The target was the pilus assembly protein PilZ from a Leptospiraceae bacterium.

Target sequence: MENKRRYIRVRPHEWAPVEIQLNGVDFLDILYAEDISEGGARINVPHEFSGCTIDAAIDLVITLPEYRSFKARGRIRHVGNTRTAFGVEFISLEESSRQQLRGYVQEVHDSS

Starting binder sequence: QSYFEEFLEFLATFDLTPKEAEFLEEQFEIQFESAEEGGVSPEALARLYRYMVRRALRIAARNQ

Predicted structure:
Amino acid sequence: MENKRRYIRVRPHEWAPVEIQLNGVDFLDILYAEDISEGGARINVPHEFSGCTIDAAIDLVITLPEYRSFKARGRIRHVGNTRTAFGVEFISLEESSRQQLRGYVQEVHDSS
Amino acid sequence: QSYFEEFLEFLATFDLTPKEAEFLEEQFEIQFESAEEGGVSPEALARLYRYMVRRALRIAARNQ
């Protein structure tokens, strides 16, 4: 069954950031989401970010404001031209985690 | 002793609310489980531990 809707994508408020742990073989980083949706995130990279490869699967822990953390798996989609951000598509997300993320995204969207 | 046991001893040095302590413990478990399943190096686990210590310090400081 196809889902023809695009997921709403929001920018976390600067005072309430979304933190994302990314890890794979031989690397671990904790970075901020520039924006996030139910289907993926764009992640800020302050400078050179080693260990990322386009199309690589990567383990994620997403921490939303107000004490909400959960696991996900993602696939790296691209690296930005300026190397200040890259995109991750979520490929595995438990239903309870998806509900938390959906609620957060709607909350931010409604307040903008 | 394990990183988790060390972290619990560290948290005990602060007057954290039950919600704060529960969050930090759960976050620690989730992040370390993910890192260990991913096969990260001991050096990366040490960096993650220091991150969790800094997060605990930030939360404790907000209550003062």

All structures and outcomes described here came from computation, and none was measured in an experiment.

The first design, S34T in helix 2 of the binder, underperformed the starting sequence in silico. The serine had hydrogen-bonded to target N23 through both its backbone and its side chain, whereas the threonine version could not be placed reliably on the target. Threonine keeps the hydroxyl but adds a methyl branch, which may have crowded this close approach.

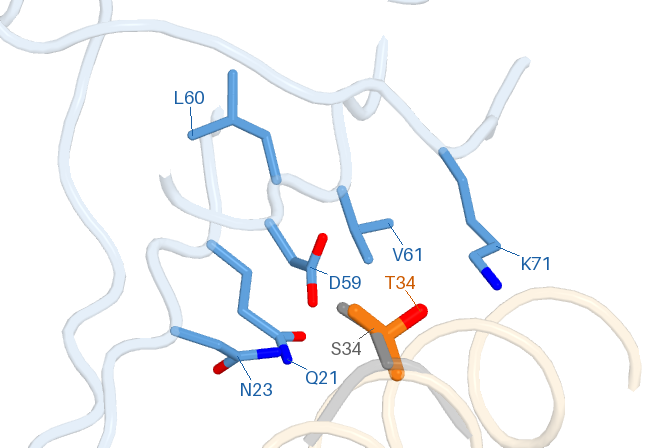
S34T beside target Q21, N23, D59, V61 and K71, with the old side chain in gray, the new one in orange and target residues in blue. These views use one predicted model apiece and draw its polar contacts as dashes; the text goes by what most predictions agree on, which may be fewer bonds.

With V40H, in the loop after helix 2, the modelled interaction got weaker. Valine had rested against target L28, and histidine reached F27 as well. Some contacts appeared elsewhere, including a salt bridge from binder E26 to target R68, but binder S34 lost its backbone hydrogen bond to target N23, and binder K19 and E33 stopped packing against target Y67 and K71, respectively. Accommodating the ring may have shifted the neighboring helix.

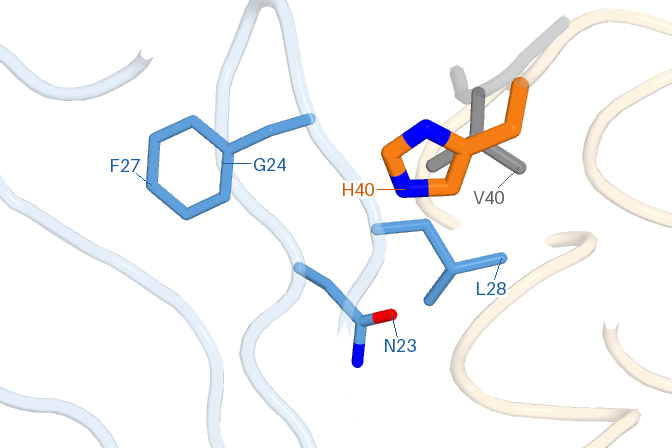
V40H with target N23, G24, F27 and L28.

R55Y, in helix 3, was predicted to bind far worse. The arginine had formed a salt bridge with target E19, and with tyrosine there was no dependable model of the complex. A neutral aromatic ring cannot supply that charge pairing, which suggested that E19 needed a positive partner here.

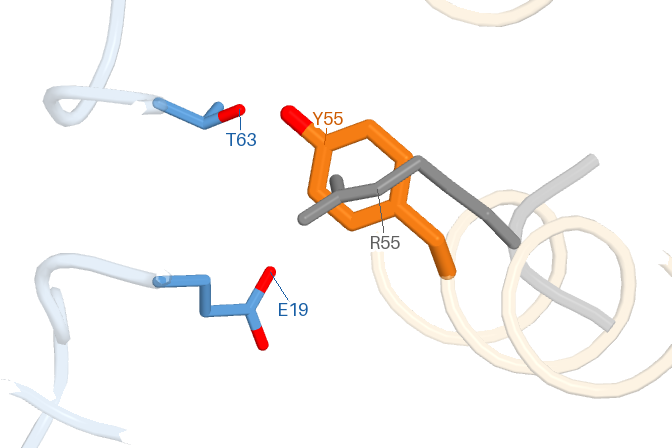
R55Y with target E19 and T63.

Replacement Q31F in helix 2 weakened the modelled interaction. Glutamine had lain against target Q21 and V61, hydrogen-bonding to Q21 through both side chain and backbone. Phenylalanine left the binding mode uncertain, probably because it offered a rigid, bulky ring where a slim side chain with a polar tip had fitted.

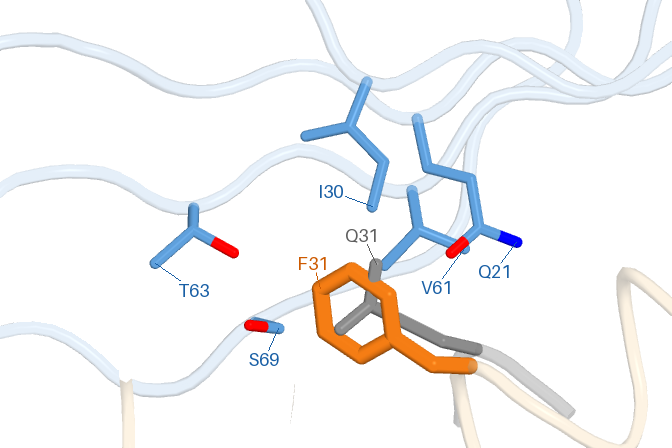
Q31F with target Q21, I30, V61, T63 and S69.

A35G, one turn further along, underperformed by a wide margin in silico. The alanine had only grazed target Q21, N23 and L28, yet the glycine design found no convincing position on the target. Those light contacts hardly explained so large an effect. Glycine's poor helix propensity may have mattered, as may the loss of a methyl group filling a small space.

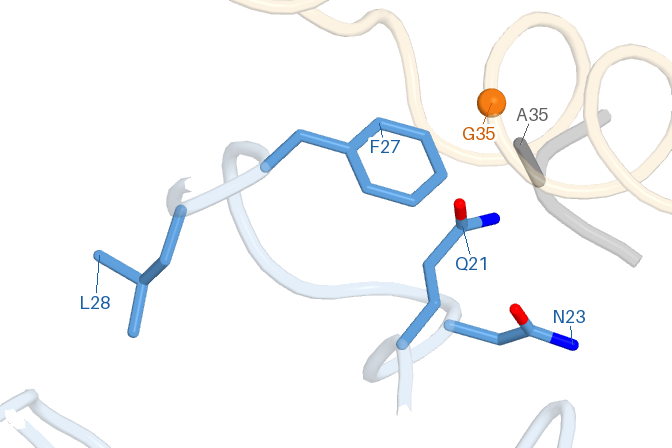
A35G with target Q21, N23, F27 and L28.

The helix 2 replacement E26Q was predicted to bind far better, and this design became the current lead. Glutamate had made no persistent contact with the target. Glutamine settled against target R68 and S69 and hydrogen-bonded to the S69 backbone. Binder Q27 also gained a hydrogen bond to target E19 and packing against T63, while binder K19 and F23 let go of target Y67.

An acid might have seemed the natural neighbor for R68, but an amide can donate a hydrogen bond as well as accept one, and it is less costly to remove from water. These properties plausibly let this part of the helix sit more closely against the target loop.

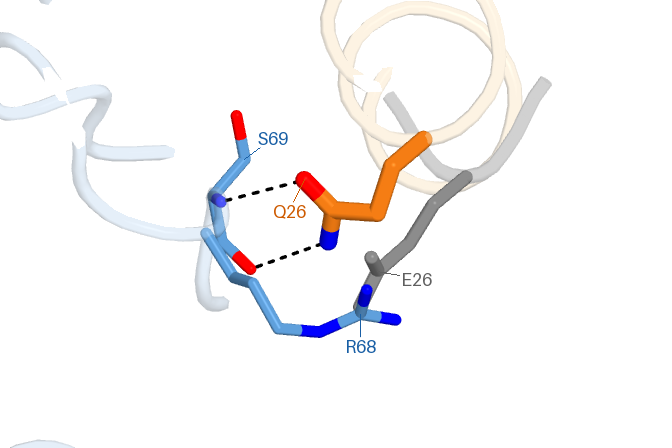
E26Q with target R68 and S69.

E33D, made in helix 2 of that lead, left the modelled interaction about the same and was not kept. Glutamate had both packed against target K71 and formed a salt bridge with it, while the shorter aspartate retained only the packing. That bridge appeared dispensable, perhaps because binder E37 offered the lysine another acidic partner.

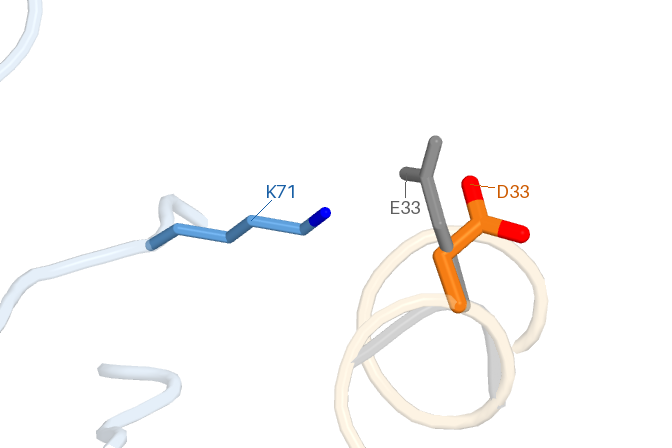
E33D with target K71.

With Y51A in helix 3, predicted binding was much worse. The tyrosine had hydrogen-bonded to target E19 and packed against target I30. Alanine could reach neither in the same way, and the complex was no longer modelled with confidence. The combination of a broad hydrophobic ring and a terminal hydroxyl seemed well suited to these adjacent nonpolar and acidic residues.

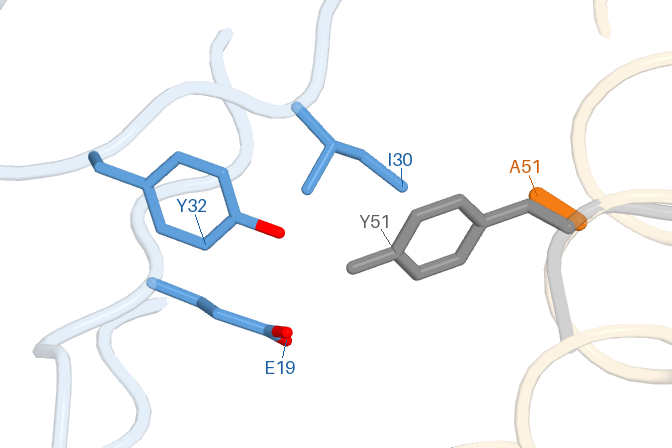
Y51A, laid onto the earlier design's pose, with target E19, I30 and Y32.

R47I, also in helix 3, performed on a par with the current lead in silico and was set aside. Arginine had donated a hydrogen bond to the backbone of target L28, whereas isoleucine made no lasting contact. The bond evidently added little, as often happens when a long, flexible side chain can interact equally well with water.

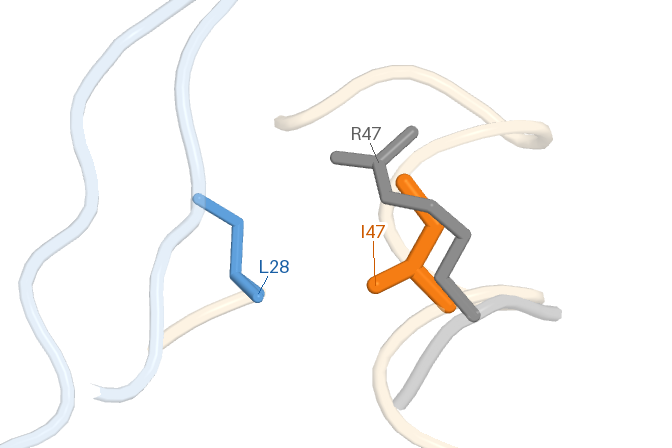
R47I with target L28.

A35H made the modelled interaction much weaker. In place of alanine's faint contact with target Q21, N23 and L28, histidine gave no trustworthy bound arrangement. Since both removing and enlarging the side chain had been costly, the likely reading was that this position needed a residue both small and favorable to the helix.

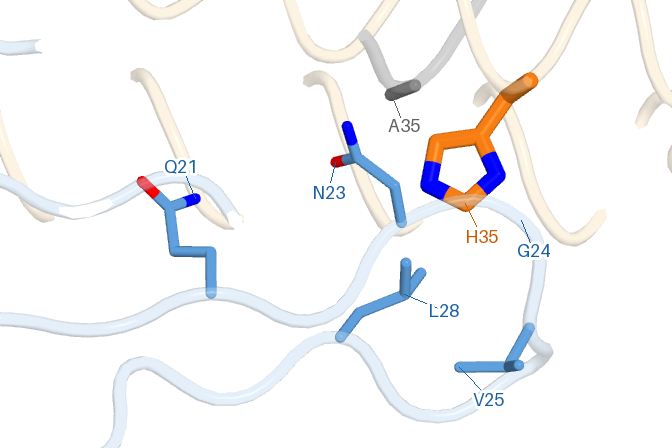
A35H with target Q21, N23, G24, V25 and L28.

Y51D fell far short of the current lead in silico. Aspartate still touched target I30, but it lost the hydrogen bond to target E19 and put a negative charge near that acid. Helix 2 contacts changed too: binder Q26 no longer packed against target R68 and S69, while binder E20 and F23 met target Y67. Together with the alanine result, this pointed to a need for tyrosine's reach and hydroxyl, with charge repulsion a possible further penalty.

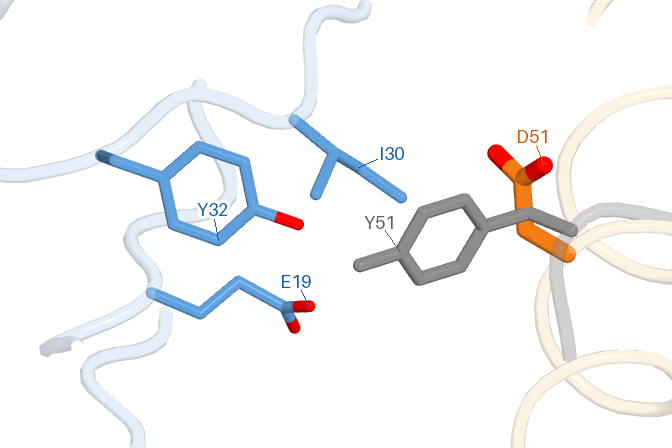
Y51D with target E19, I30 and Y32.

For L48H in helix 3, the prediction was far worse binding. Leucine had made only glancing contact with target Q21, L28 and I30, and the histidine design had no well-defined placement. The contacts alone did not account for the size of the drop, although a flat, polar ring could have fitted poorly beside those aliphatic residues or disturbed the binder's own packing.

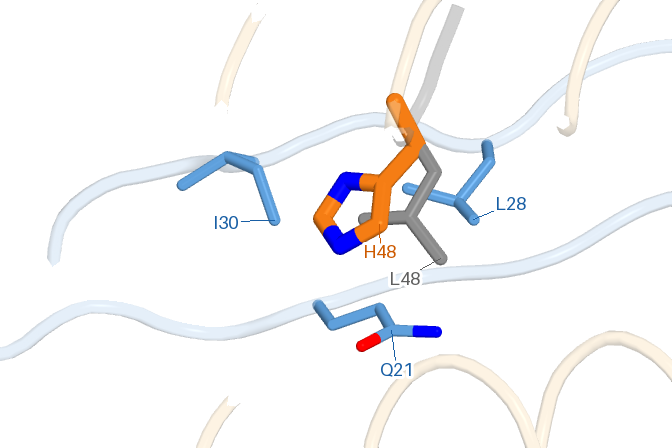
L48H with target Q21, L28 and I30.

R55K outperformed the current lead in silico and took its place, so subsequent designs carried E26Q/R55K. Lysine formed a salt bridge with target E19 just as arginine had, and the contacts did not reveal why it did better. Set beside the tyrosine result, it supported a requirement for positive charge, with the smaller ammonium group perhaps easier to accommodate.

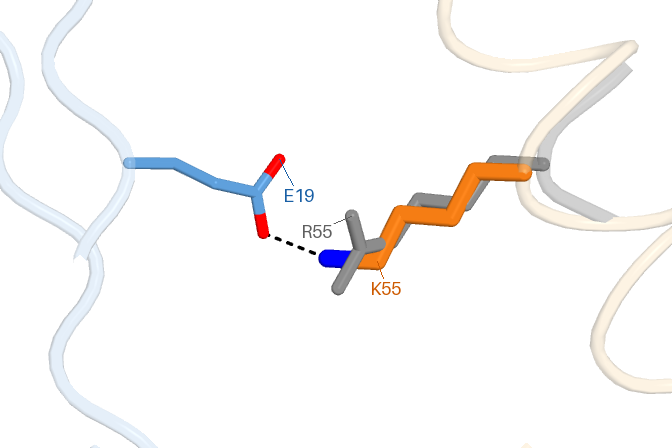
R55K with target E19.

The loop replacement V40L brought no appreciable change in predicted binding and was not adopted. Valine in the current lead packed against target N23 and L28, and leucine did the same, while binder I30 gained contact with target S69. There seemed to be room for a somewhat larger aliphatic side chain, but no reward for it.

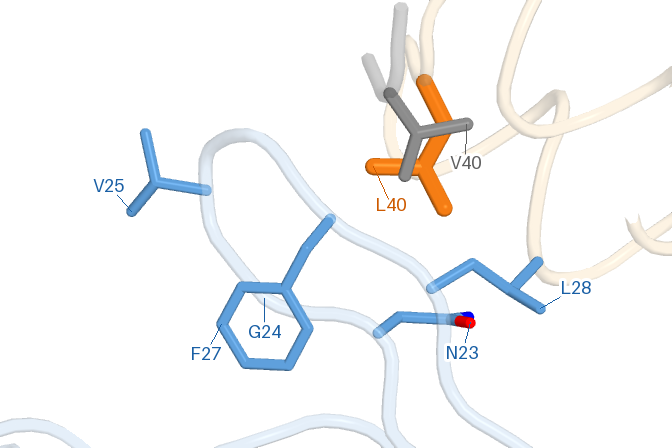
V40L with target N23, G24, V25, F27 and L28.

G38K, at the end of helix 2, was predicted to bind worse. Glycine had scarcely touched target N23, G24 and D59. Lysine packed against N23 and G24 and formed a salt bridge with D59, but binder S34 lost its backbone hydrogen bond to N23. As with V40H, added contacts came with the loss of that bond. Glycine may have allowed a closer approach, or a backbone turn that lysine adopts less readily.

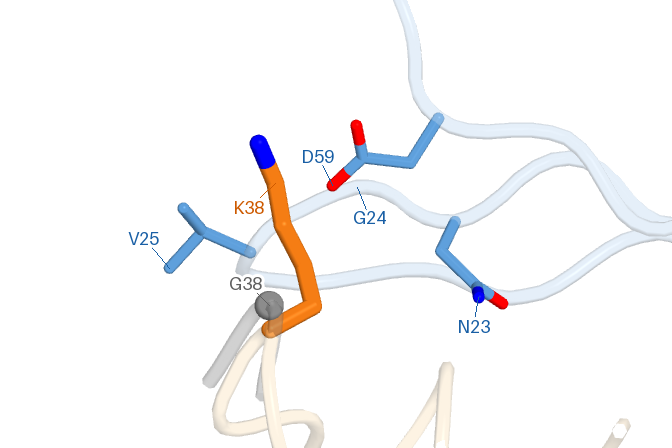
G38K with target N23, G24, V25 and D59.

With V40Q the modelled interaction stayed much as it was, and the lead kept its valine. Glutamine preserved the packing against target N23 and L28 and added hydrogen bonds to N23 and to the backbone of G24 and F27. Binder A35, A44 and L48 also picked up contacts. The new bonds may simply have replaced those made to water. This loop position thus tolerated both polar and nonpolar side chains, though the histidine ring had fared less well.

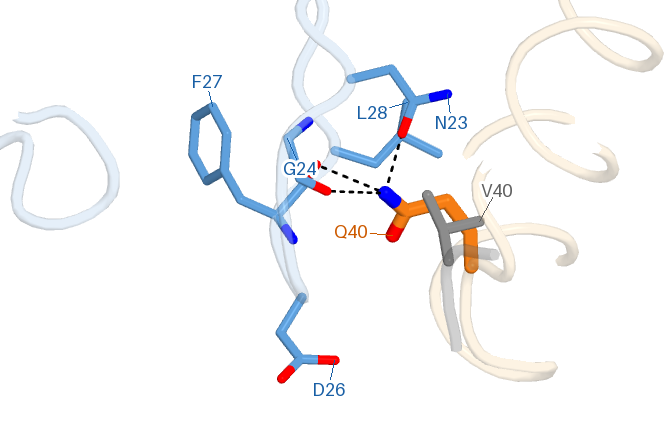
V40Q with target N23, G24, D26, F27 and L28.

S34Y underperformed heavily in silico. Tyrosine spread across target Q21, N23, D59 and V61 and hydrogen-bonded to the D59 backbone, but serine's hydrogen bonds to N23 were gone. Binder Q31 also lost its packing against target V61, and binder E33 lost hold of target K71. Like the threonine result, this suggested that extra bulk prevented the helix from seating properly on the target's strands, even when a hydroxyl was retained.

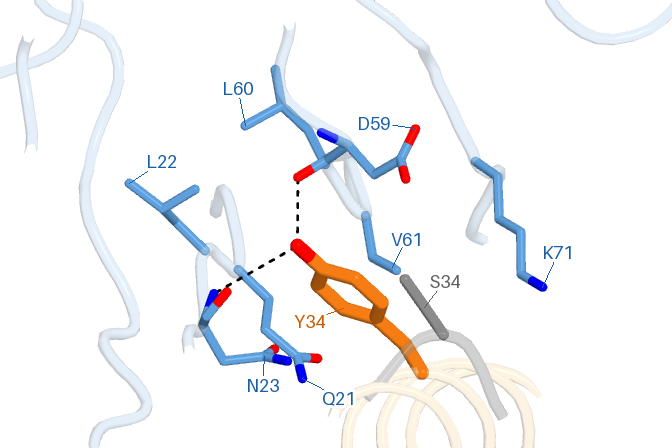
S34Y with target Q21, L22, N23, D59, L60, V61 and K71.

Q27N, in helix 2, left the modelled interaction far weaker. Glutamine had hydrogen-bonded to target E19 and packed against T63. Asparagine instead lay against target R68 and S69 and hydrogen-bonded to S69, while binder Q26 lost its own packing and backbone-directed hydrogen bond there. Shorter by a methylene, the amide apparently could not reach E19 and competed for its neighbor's site.

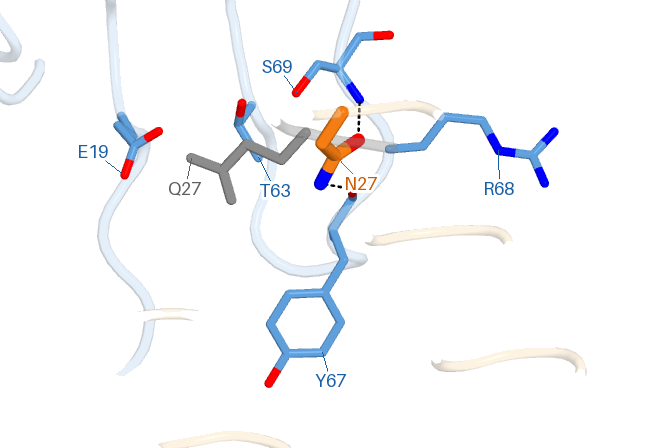
Q27N with target E19, T63, Y67, R68 and S69.

L48F was predicted to bind much worse than the current lead. Leucine had packed against target L28, whereas phenylalanine contacted target I30 instead. Binder R47 lost its hydrogen bond to the target L28 backbone, binder I30 moved from target V61 toward R68 and S69, and binder E33 stopped packing against target K71. Given the histidine result, shape probably mattered here as well as hydrophobicity, since neither ring could stand in for leucine.

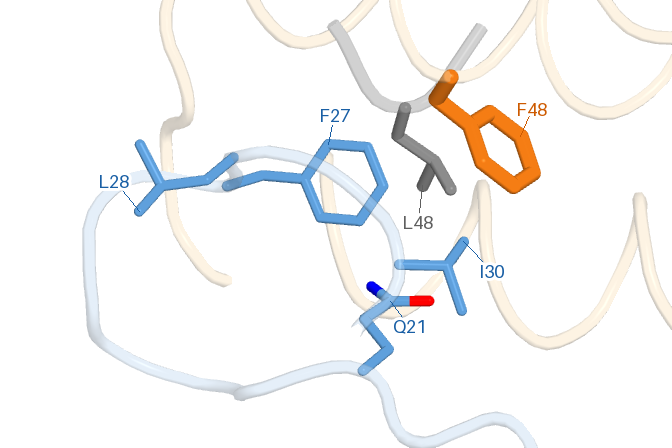
L48F with target Q21, F27, L28 and I30.

The best design overall was E26Q/R55K, which far outperformed the starting binder in silico and had a confidently modelled interface.

Final binder sequence: QSYFEEFLEFLATFDLTPKEAEFLEQQFEIQFESAEEGGVSPEALARLYRYMVRKALRIAARNQ

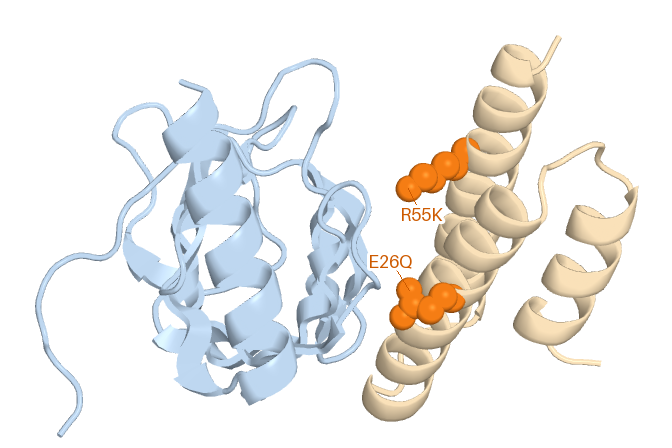
The whole final complex, with the target in pale blue, the binder in pale orange and the side chains that differ from the start as orange spheres.

Taken together, the predictions favored a binder that laid helix 2 closely across the target's strands, with helix 3 alongside. Binder Q26 supplied a neutral amide for the target's R68 and S69 loop, and binder Q31 a slim polar side chain for target Q21 and V61. Target E19 was best served by a full-length glutamine at binder position 27, tyrosine at 51 and a positive charge at 55, preferably lysine. Near target N23 the models preferred the small binder residues S34, A35 and G38, and against target L28 they preferred leucine at binder position 48. Binder F23 and I30 packed against target T63 and V61, respectively, and binder E22 and E37 paired with target R68 and K71, but these positions were never varied.

Binder positions 33, 40 and 47 were more forgiving, apart from histidine at 40. The predictions disfavored added bulk at 34, 35 and 38, glycine at 35, rings at 31, 48 and 55, and shorter side chains at 27 and 51. Additional contacts brought no predicted benefit when they came at the expense of the hydrogen bonds to target N23 and E19.